Student: The target is fungal transcription elongation factor 1 homolog: MGKRKKSSKKPAGGKRKDPLETSFTCLYCHHEKAVTVKLDRKEGIAYLSCKICSQAYQSKVNHLTEPIDIYSEWIDAADEAEKGLK

The starting nanobody is: DVQLVESGGGLVQPGGSLRLSCAASGFTFSDYHMGWFRQAPGKEREFIGAITPRKDHLFYAVSEWGRFTISRDNSKNTLYLQMNSLRPEDTAVYYCAAARRIIPGNPESYDYWGQGTLVTVSS

Backbone model:
Amino acid sequence: MGKRKKSSKKPAGGKRKDPLETSFTCLYCHHEKAVTVKLDRKEGIAYLSCKICSQAYQSKVNHLTEPIDIYSEWIDAADEAEKGLK
Amino acid sequence: DVQLVESGGGLVQPGGSLRLSCAASGFTFSDYHMGWFRQAPGKEREFIGAITPRKDHLFYAVSEWGRFTISRDNSKNTLYLQMNSLRPEDTAVYYCAAARRIIPGNPESYDYWGQGTLVTVSS
């Protein structure tokens, strides 16, 4: 008796995959996989937070927004805040 | 000539809400990052959050996640803090702060500070 067949309750095929990264390196404390992003598309808000330090960030979400987009926005916003983009 | 003047503080019951205002003058408000801090008796100044000049990006301390909302009205040179579901531990003097360049959670990076407004949350 080798391998058991999986239950028929499993959805057909694995069509819905989300390969995009959802955990990131913190800009301030530099810990890897410390930053997560949650998208609330109903409210139109993205929430980013570091589980190691107290830093958090909030930005607007549209129908195309992915977690990595918010992480990139955070990096750019923090850089602009510190250095003053023209 | 820079002035930041906080208002809207007062006594409120637990579970209540307050909206604080910070009126700014003496600089081009729309070019400045604005932040809120608070200081309870015997404690160090605590970062609440900050908002970019264009008001489309918000930096927060995780501890205030979901209860406090920062906004600004650049046409009125005013920064706001909406505080909901207030608790006795939110009792503090609340300060607004401003700089063209900031490190959001670092009070040393802010150039201008208001005098503060007292919020007391008590039965």
């Amino acid at each position: 008796m080798g391998k058991r067949k999986k239950s028929s309750k499993k959805p057909a095929g694995g069509k819905r995959k989300d390969p995009l990264e959802t955990s990131f390196t913190c800009l301030y404390c530099h810990h890897e996989k410390a930053v997560t992003v949650k998208l609330d598309r109903k409210e139109g808000i993205a929430y980013l937070s570091c589980k190691i330090c107290s830093q958090a960030y909030q930005s607007k979400v549209n129908h195309l927004t992915e977690p990595i987009d918010i992480y990139s926005e955070w990096i750019d916003a923090a850089d602009e805040a510190e250095k003053g983009l023209k | 000539d820079v002035q930041l003047v906080e208002s809207g503080g007062g006594l409120v019951q637990p579970g209540g809400s307050l909206r604080l205002s910070c009126a700014a003058s003496g600089f081009t408000f729309s070019d400045y990052h604005m932040g809120w801090f608070r200081q309870a008796p015997g404690k160090e100044r605590e970062f609440i959050g900050a908002i970019t000049p264009r008001k489309d990006h918000l930096f927060y301390a995780v501890s205030e996640w979901g209860r406090f909302t920062i906004s600004r009205d650049n046409s009125k040179n005013t920064l706001y803090l909406q505080m909901n579901s207030l608790r006795p531990e939110d009792t503090a003097v609340y300060y607004c702060a401003a700089a063209r360049r900031i490190i959001p959670g670092n009070p040393e990076s802010y150039d201008y500070w208001g005098q503060g407004t007292l919020v007391t949350v008590s039965s």

How does it sit on the target?

Tutor: All structures and binding effects here are computed, not measured, and numbering is sequential along each chain. The binder's Leu58 in CDR2 and framework Tyr60 and Val62 pair with a target strand through backbone hydrogen bonds, with Trp65 packing alongside. Its CDR2 residues His57 and Phe59 lie between that strand and a helix. Farther along, binder His33 in CDR1 and Arg101, Ile102 and Ile103 in CDR3 meet the target from Ala81 to Lys83.

Student: What does the binder substitution P104S do?

Tutor: The modelled interaction gets weaker. Pro104 in CDR3 only grazes target Tyr28 and Gln55, yet the serine variant cannot be placed reliably. Proline's rigid ring may help shape the loop.

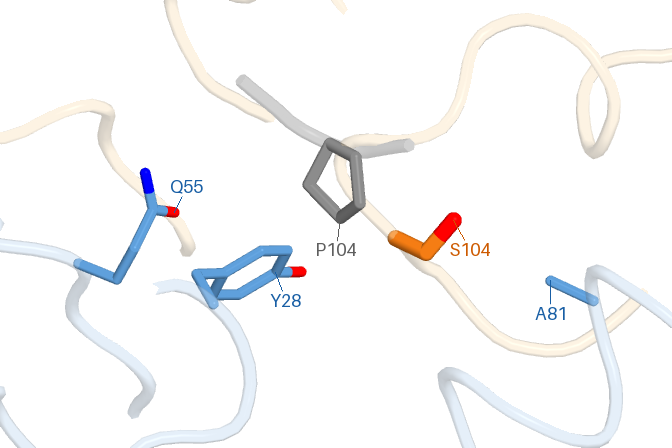
P104S near target Tyr28, Gln55 and Ala81, with the old side chain gray, the new one orange and target residues blue. These views use one predicted model apiece and draw its polar contacts as dashes; the discussion ignores those that don't recur across predictions.

Student: And L58I with G105N?

Tutor: Predicted binding is about level, so the parent sequence, our best so far, stays. Isoleucine keeps the backbone bond to target Gln58 but loses leucine's packing there, while Asn105 in CDR3 rests on target Gln55, which glycine only brushed. The effects may cancel, or both may be small.

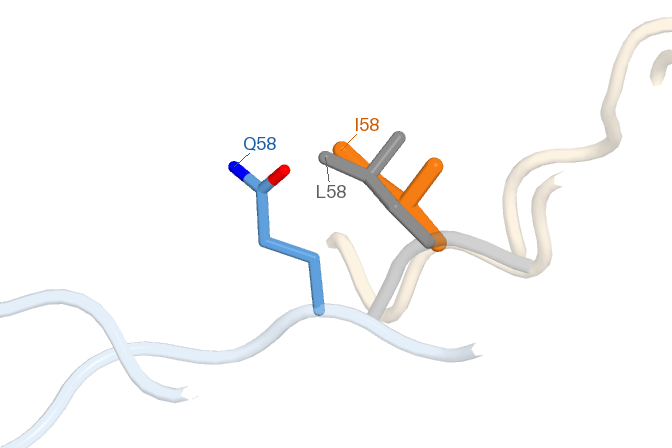
L58I beside target Gln58.

Student: What about D56N?

Tutor: The modelled interaction is essentially unchanged. Asp56 in CDR2 skims target Gln58, Ser59 and Lys60, and neutral asparagine makes no lasting contact, so the charge seems to matter little.

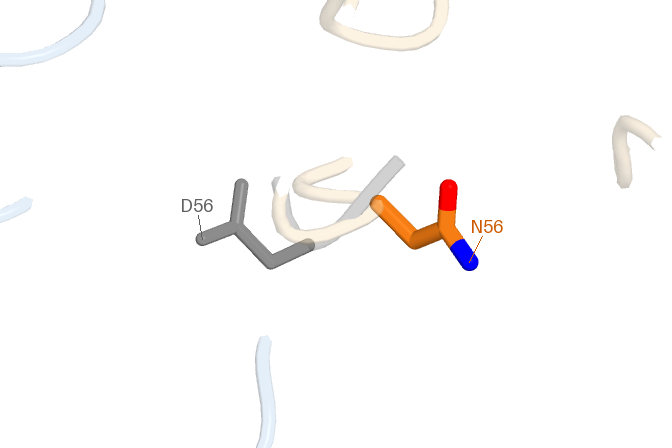
D56N, with no target residue close enough to draw.

Student: How does F59V with R100F fare?

Tutor: It is expected to be a weaker binder, and its pose is uncertain. Phe59 lies against target Tyr57, Trp74, Ala77 and Ala78, a hydrophobic patch that valine is probably too small to fill. Arg100 in CDR3 hardly reaches target Ala81, but its replacement could also contribute.

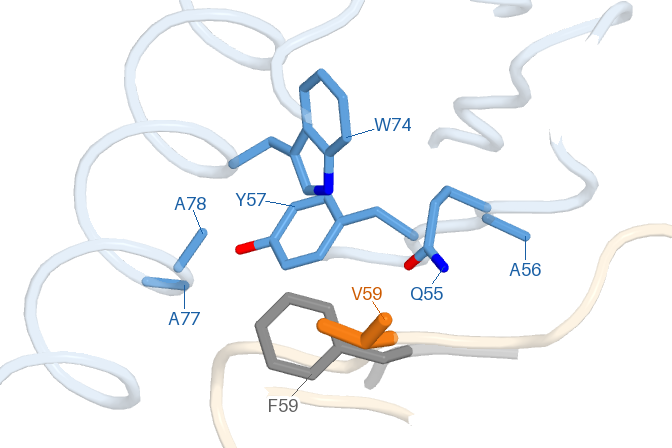
F59V among target Tyr57, Trp74, Ala77 and Ala78.

Student: And R101L with P104E?

Tutor: Predicted binding weakens. Arg101 packs against target Glu82 and Lys83 and hydrogen-bonds to the latter's backbone, whereas this variant has no dependable pose. Since P104S also hurts, losing the proline may be part of the cause.

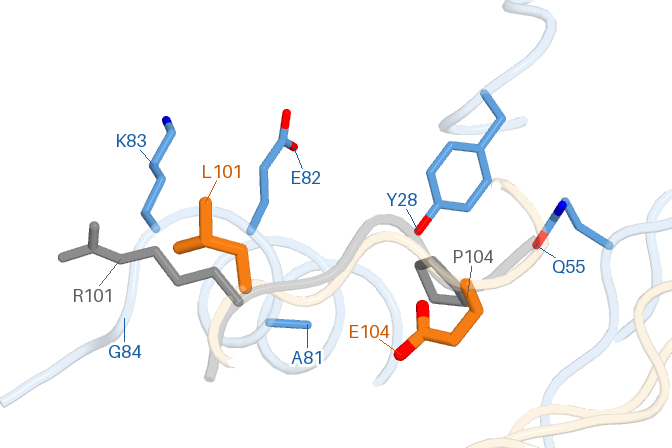
R101L and P104E laid onto the parent's pose, near target Tyr28, Gln55, Glu82 and Lys83.

Student: What happens with R101G and S109T?

Tutor: The modelled interaction gets stronger, and this becomes the parent sequence. Glycine gives up arginine's contacts, only brushing target Ala81, Gly84 and Leu85. However, Thr109 in CDR3 packs against Leu85, where serine had no steady contact, and binder Ile103 joins it. Removing arginine's bulk may let that leucine settle against CDR3, helped by threonine's methyl group, though neither substitution is tested alone.

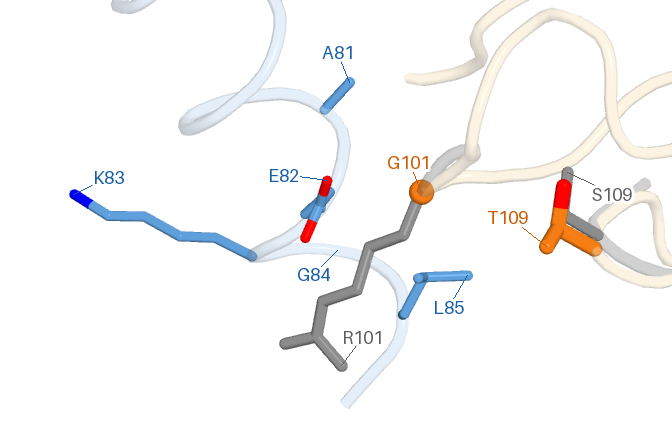
R101G and S109T beside the target stretch from Ala81 to Leu85.

Student: What does T109H do?

Tutor: It gives a weaker predicted binder. Histidine still meets target Leu85, and binder Trp65 even gains contact with target Leu48, so the contacts don't explain the loss.

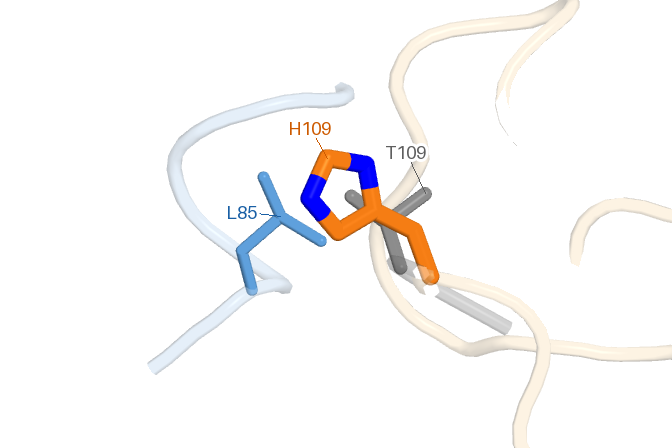
T109H beside target Leu85.

Student: And D56G?

Tutor: This variant is expected to be a stronger binder and is carried forward. Aspartate's faint contacts vanish, but its neighbours gain: binder Arg54 forms a salt bridge with target Glu80, and His57 adds packing on target Ser59 and a hydrogen bond to Glu73. Binder Val62 loses its backbone bond to target Ser54. Since D56N changes little, glycine's flexibility or small size is a likelier cause than charge removal.

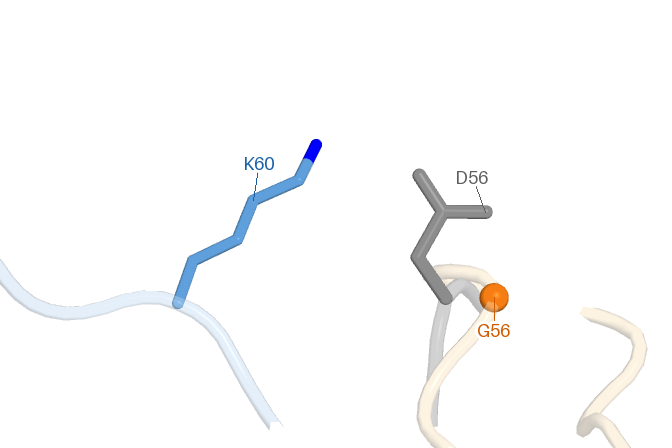
D56G near target Lys60.

Student: How about H57Y with P104V?

Tutor: The modelled interaction gets weaker. Tyrosine packs against target Tyr57, Glu73 and Ala77 but lacks histidine's hydrogen bonds to the first two, and binder Leu58 stops packing on target Gln58. Valine, like proline, only skims the target. Either the larger ring or a looser CDR3 could be responsible.

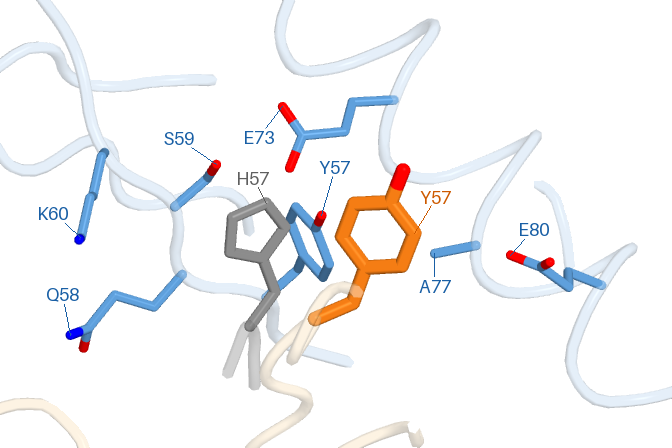
H57Y among target Tyr57, Ser59, Glu73 and Ala77.

Student: And H57F with G101R?

Tutor: Expect a much weaker binder. Phenylalanine packs but cannot make histidine's hydrogen bonds. Arg101 returns to target Glu82 and Lys83, while binder Ile103 and Thr109 lose target Leu85 and the Arg54 salt bridge breaks. That fits arginine displacing the leucine, though the two substitutions may share the blame.

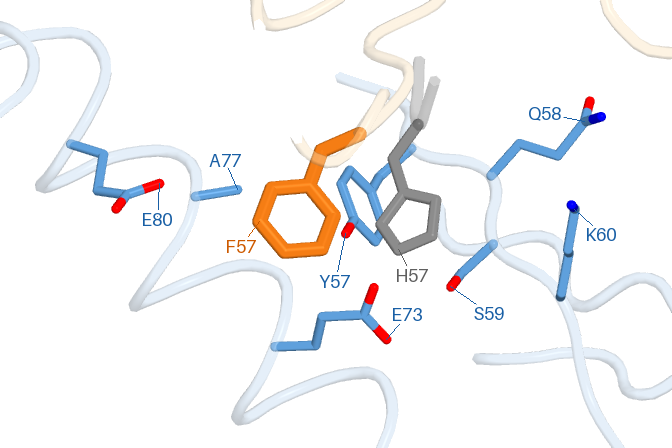
H57F near target Tyr57, Glu73, Ala77 and Glu80.

Student: What comes of L58F?

Tutor: The modelled interaction gets far weaker. Phenylalanine retains both the backbone bond and the packing with target Gln58, but binder Tyr60 loses its contact there. The ring may crowd that tyrosine, although this is a small change for so large a drop.

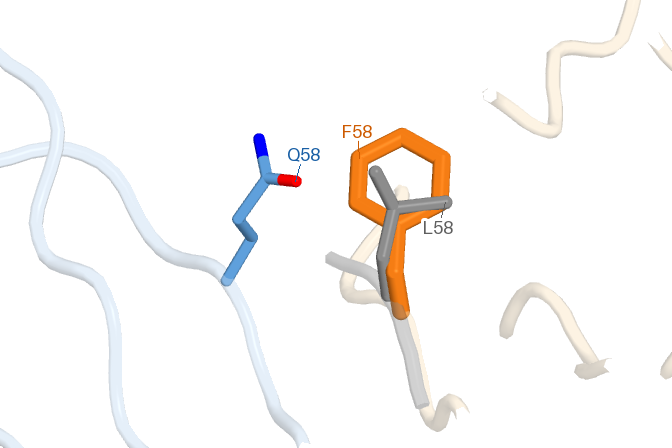
L58F beside target Gln58.

Student: And P53A with H57Q?

Tutor: Predicted binding strengthens, making this the parent sequence. Position 53 in CDR2 has no steady target contact either way. Gln57 rests on target Tyr57 and Ala77 without histidine's hydrogen bonds, and binder Leu58 loses its packing. In return, binder His33 bonds to the backbone of target Ala81, Val62 regains its bond to target Ser54, and Ile103 reaches target Tyr28. A more pliable CDR2 may seat the whole binder better, through either substitution.

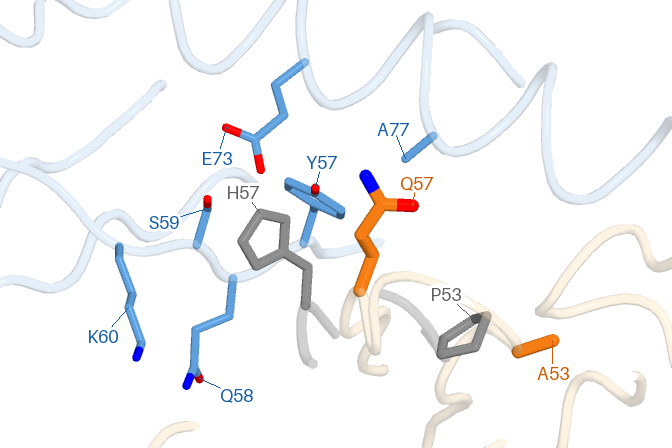
H57Q and P53A, with target Tyr57, Glu73 and Ala77.

Student: What about L58M?

Tutor: This is expected to be a much weaker binder. The backbone bond to target Gln58 survives, but binder His33 loses its hydrogen bond and Trp65 loses target Leu48. These distant effects suggest that position 58 influences how the binder sits.

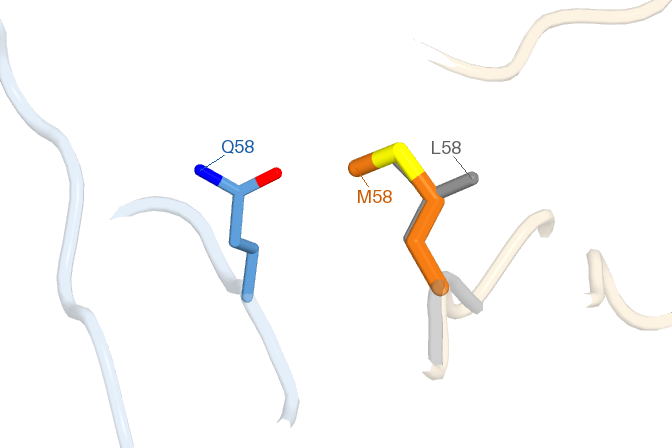
L58M beside target Gln58.

Student: How does Q57H with G101R do?

Tutor: The modelled interaction weakens sharply. Histidine recovers a hydrogen bond to target Tyr57, and arginine again meets Glu82 and Lys83. Yet binder Ile103 and Thr109 lose target Leu85, which now touches binder Arg54. Both variants restoring Arg101 lose this CDR3 packing, which points toward the arginine.

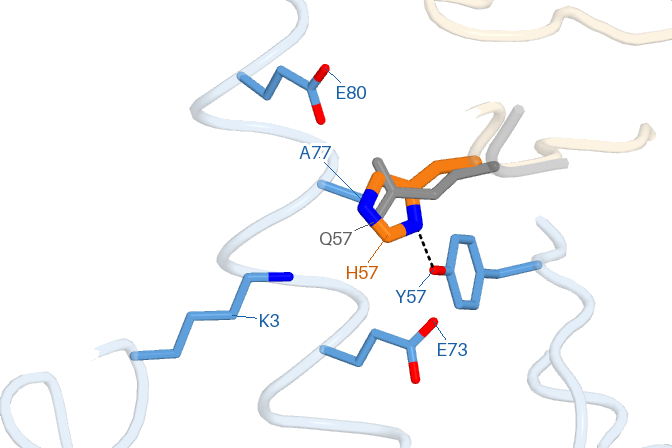
Q57H near target Tyr57, Glu73, Ala77 and Glu80.

Student: And H33N with Q57H?

Tutor: The prediction is a weaker binder. Asn33 scarcely reaches target Ala81, where histidine both packed and hydrogen-bonded, and binder Ile103 loses target Tyr28. Bonds from His57 to target Tyr57 and Glu73 don't compensate, nor does a salt bridge from binder Asp111 to target Lys86. Asparagine may be too short, though its effect isn't isolated.

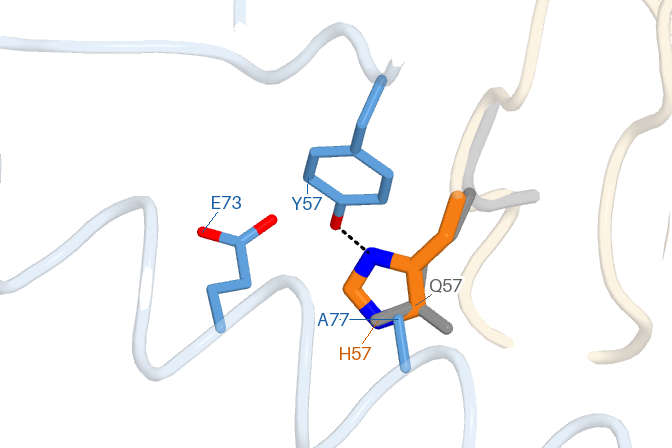
Q57H with target Tyr57, Glu73 and Ala77.

Student: What do R54H and I102P do together?

Tutor: The modelled interaction gets much weaker, and no reliable pose emerges. In the parent sequence, Arg54 pairs with target Glu80, and Ile102 makes a backbone hydrogen bond with target Ala81. Histidine is shorter and mostly uncharged, while proline lacks an amide hydrogen and constrains the backbone, so both links are plausibly at risk.

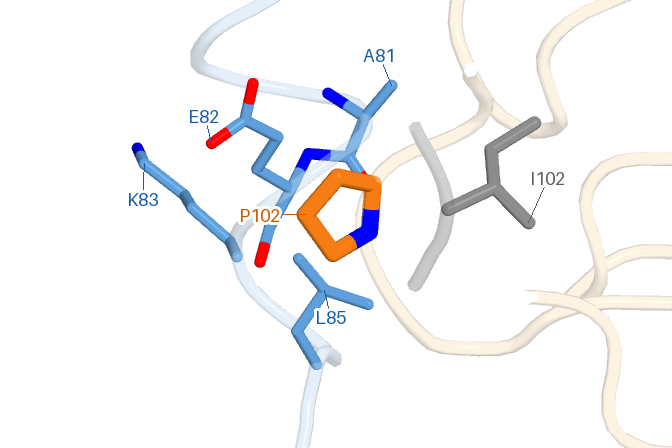
I102P laid onto the parent's pose, near target Ala81, Glu82, Lys83 and Leu85.

Student: And R54E with I102N?

Tutor: Predicted binding again falls steeply, with no trustworthy placement. Glutamate would probably repel target Glu80. Asparagine could in principle keep the backbone bond, but replacing a hydrophobic side chain may unsettle CDR3. The two effects can't be separated.

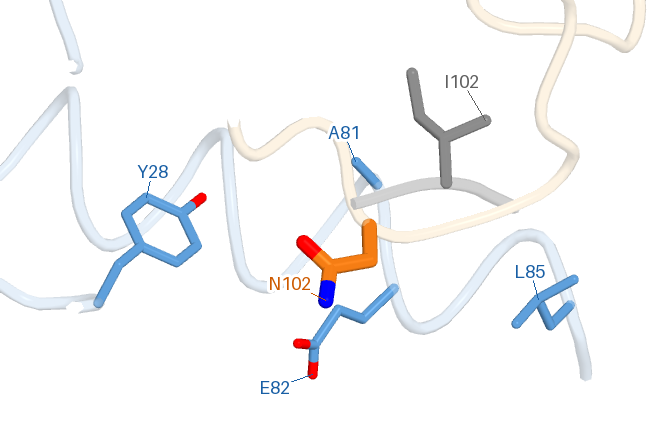
I102N near target Tyr28, Ala81, Glu82 and Leu85.

Student: What about L58N?

Tutor: It is expected to be a weaker binder. Polar asparagine keeps the backbone bond to target Gln58, while binder Trp65 loses target Leu48. Every substitution at 58 preserves that bond, so the differences presumably come from the side chain's fit.

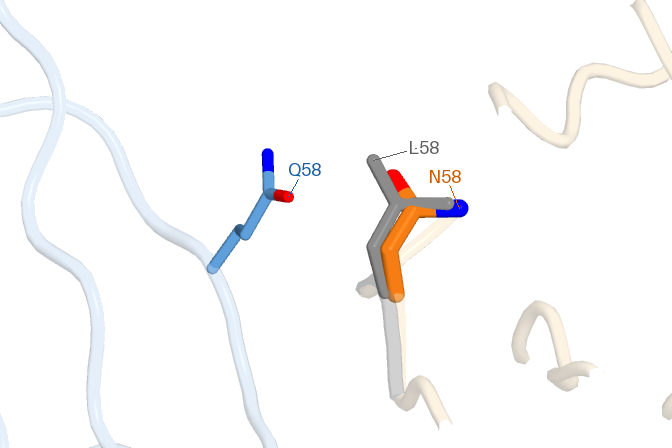
L58N beside target Gln58.

Student: Which design ranks best overall?

Tutor: The one carrying P53A, D56G, H57Q, R101G and S109T. It is expected to be a far stronger binder than the start, and its interface is predicted with moderate confidence.

Its sequence is: DVQLVESGGGLVQPGGSLRLSCAASGFTFSDYHMGWFRQAPGKEREFIGAITARKGQLFYAVSEWGRFTISRDNSKNTLYLQMNSLRPEDTAVYYCAAARGIIPGNPETYDYWGQGTLVTVSS

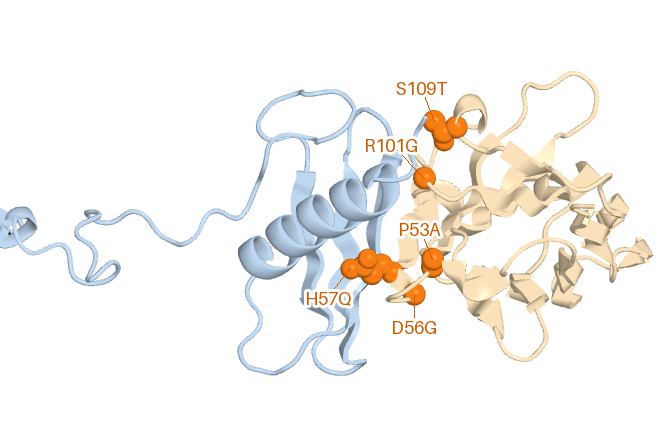
The final complex, with the target pale blue, the binder pale orange and side chains differing from the start as orange spheres.

Student: So what does this target want from a binder?

Tutor: Along the target's strand, the predictions favor backbone pairing through binder Leu58, Tyr60 and Val62, with Trp65 packing nearby. Against its helix, they favor an aromatic Phe59 in the hydrophobic patch, a positive Arg54 facing target Glu80, and His33 and Ile102 bonding to the backbone of target Ala81. Target Leu85 is best served by binder Ile103 and a compact Thr109, with a tiny Gly101 apparently leaving room. In CDR2, they favor Gly56 and the pairing of Ala53 with Gln57.

They disfavor phenylalanine, methionine or asparagine at binder position 58, histidine at 109, and replacing Pro104. On the evidence of paired substitutions only, they also argue against arginine at 101, tyrosine or phenylalanine at 57, and giving up His33, Arg54, Phe59 or Ile102.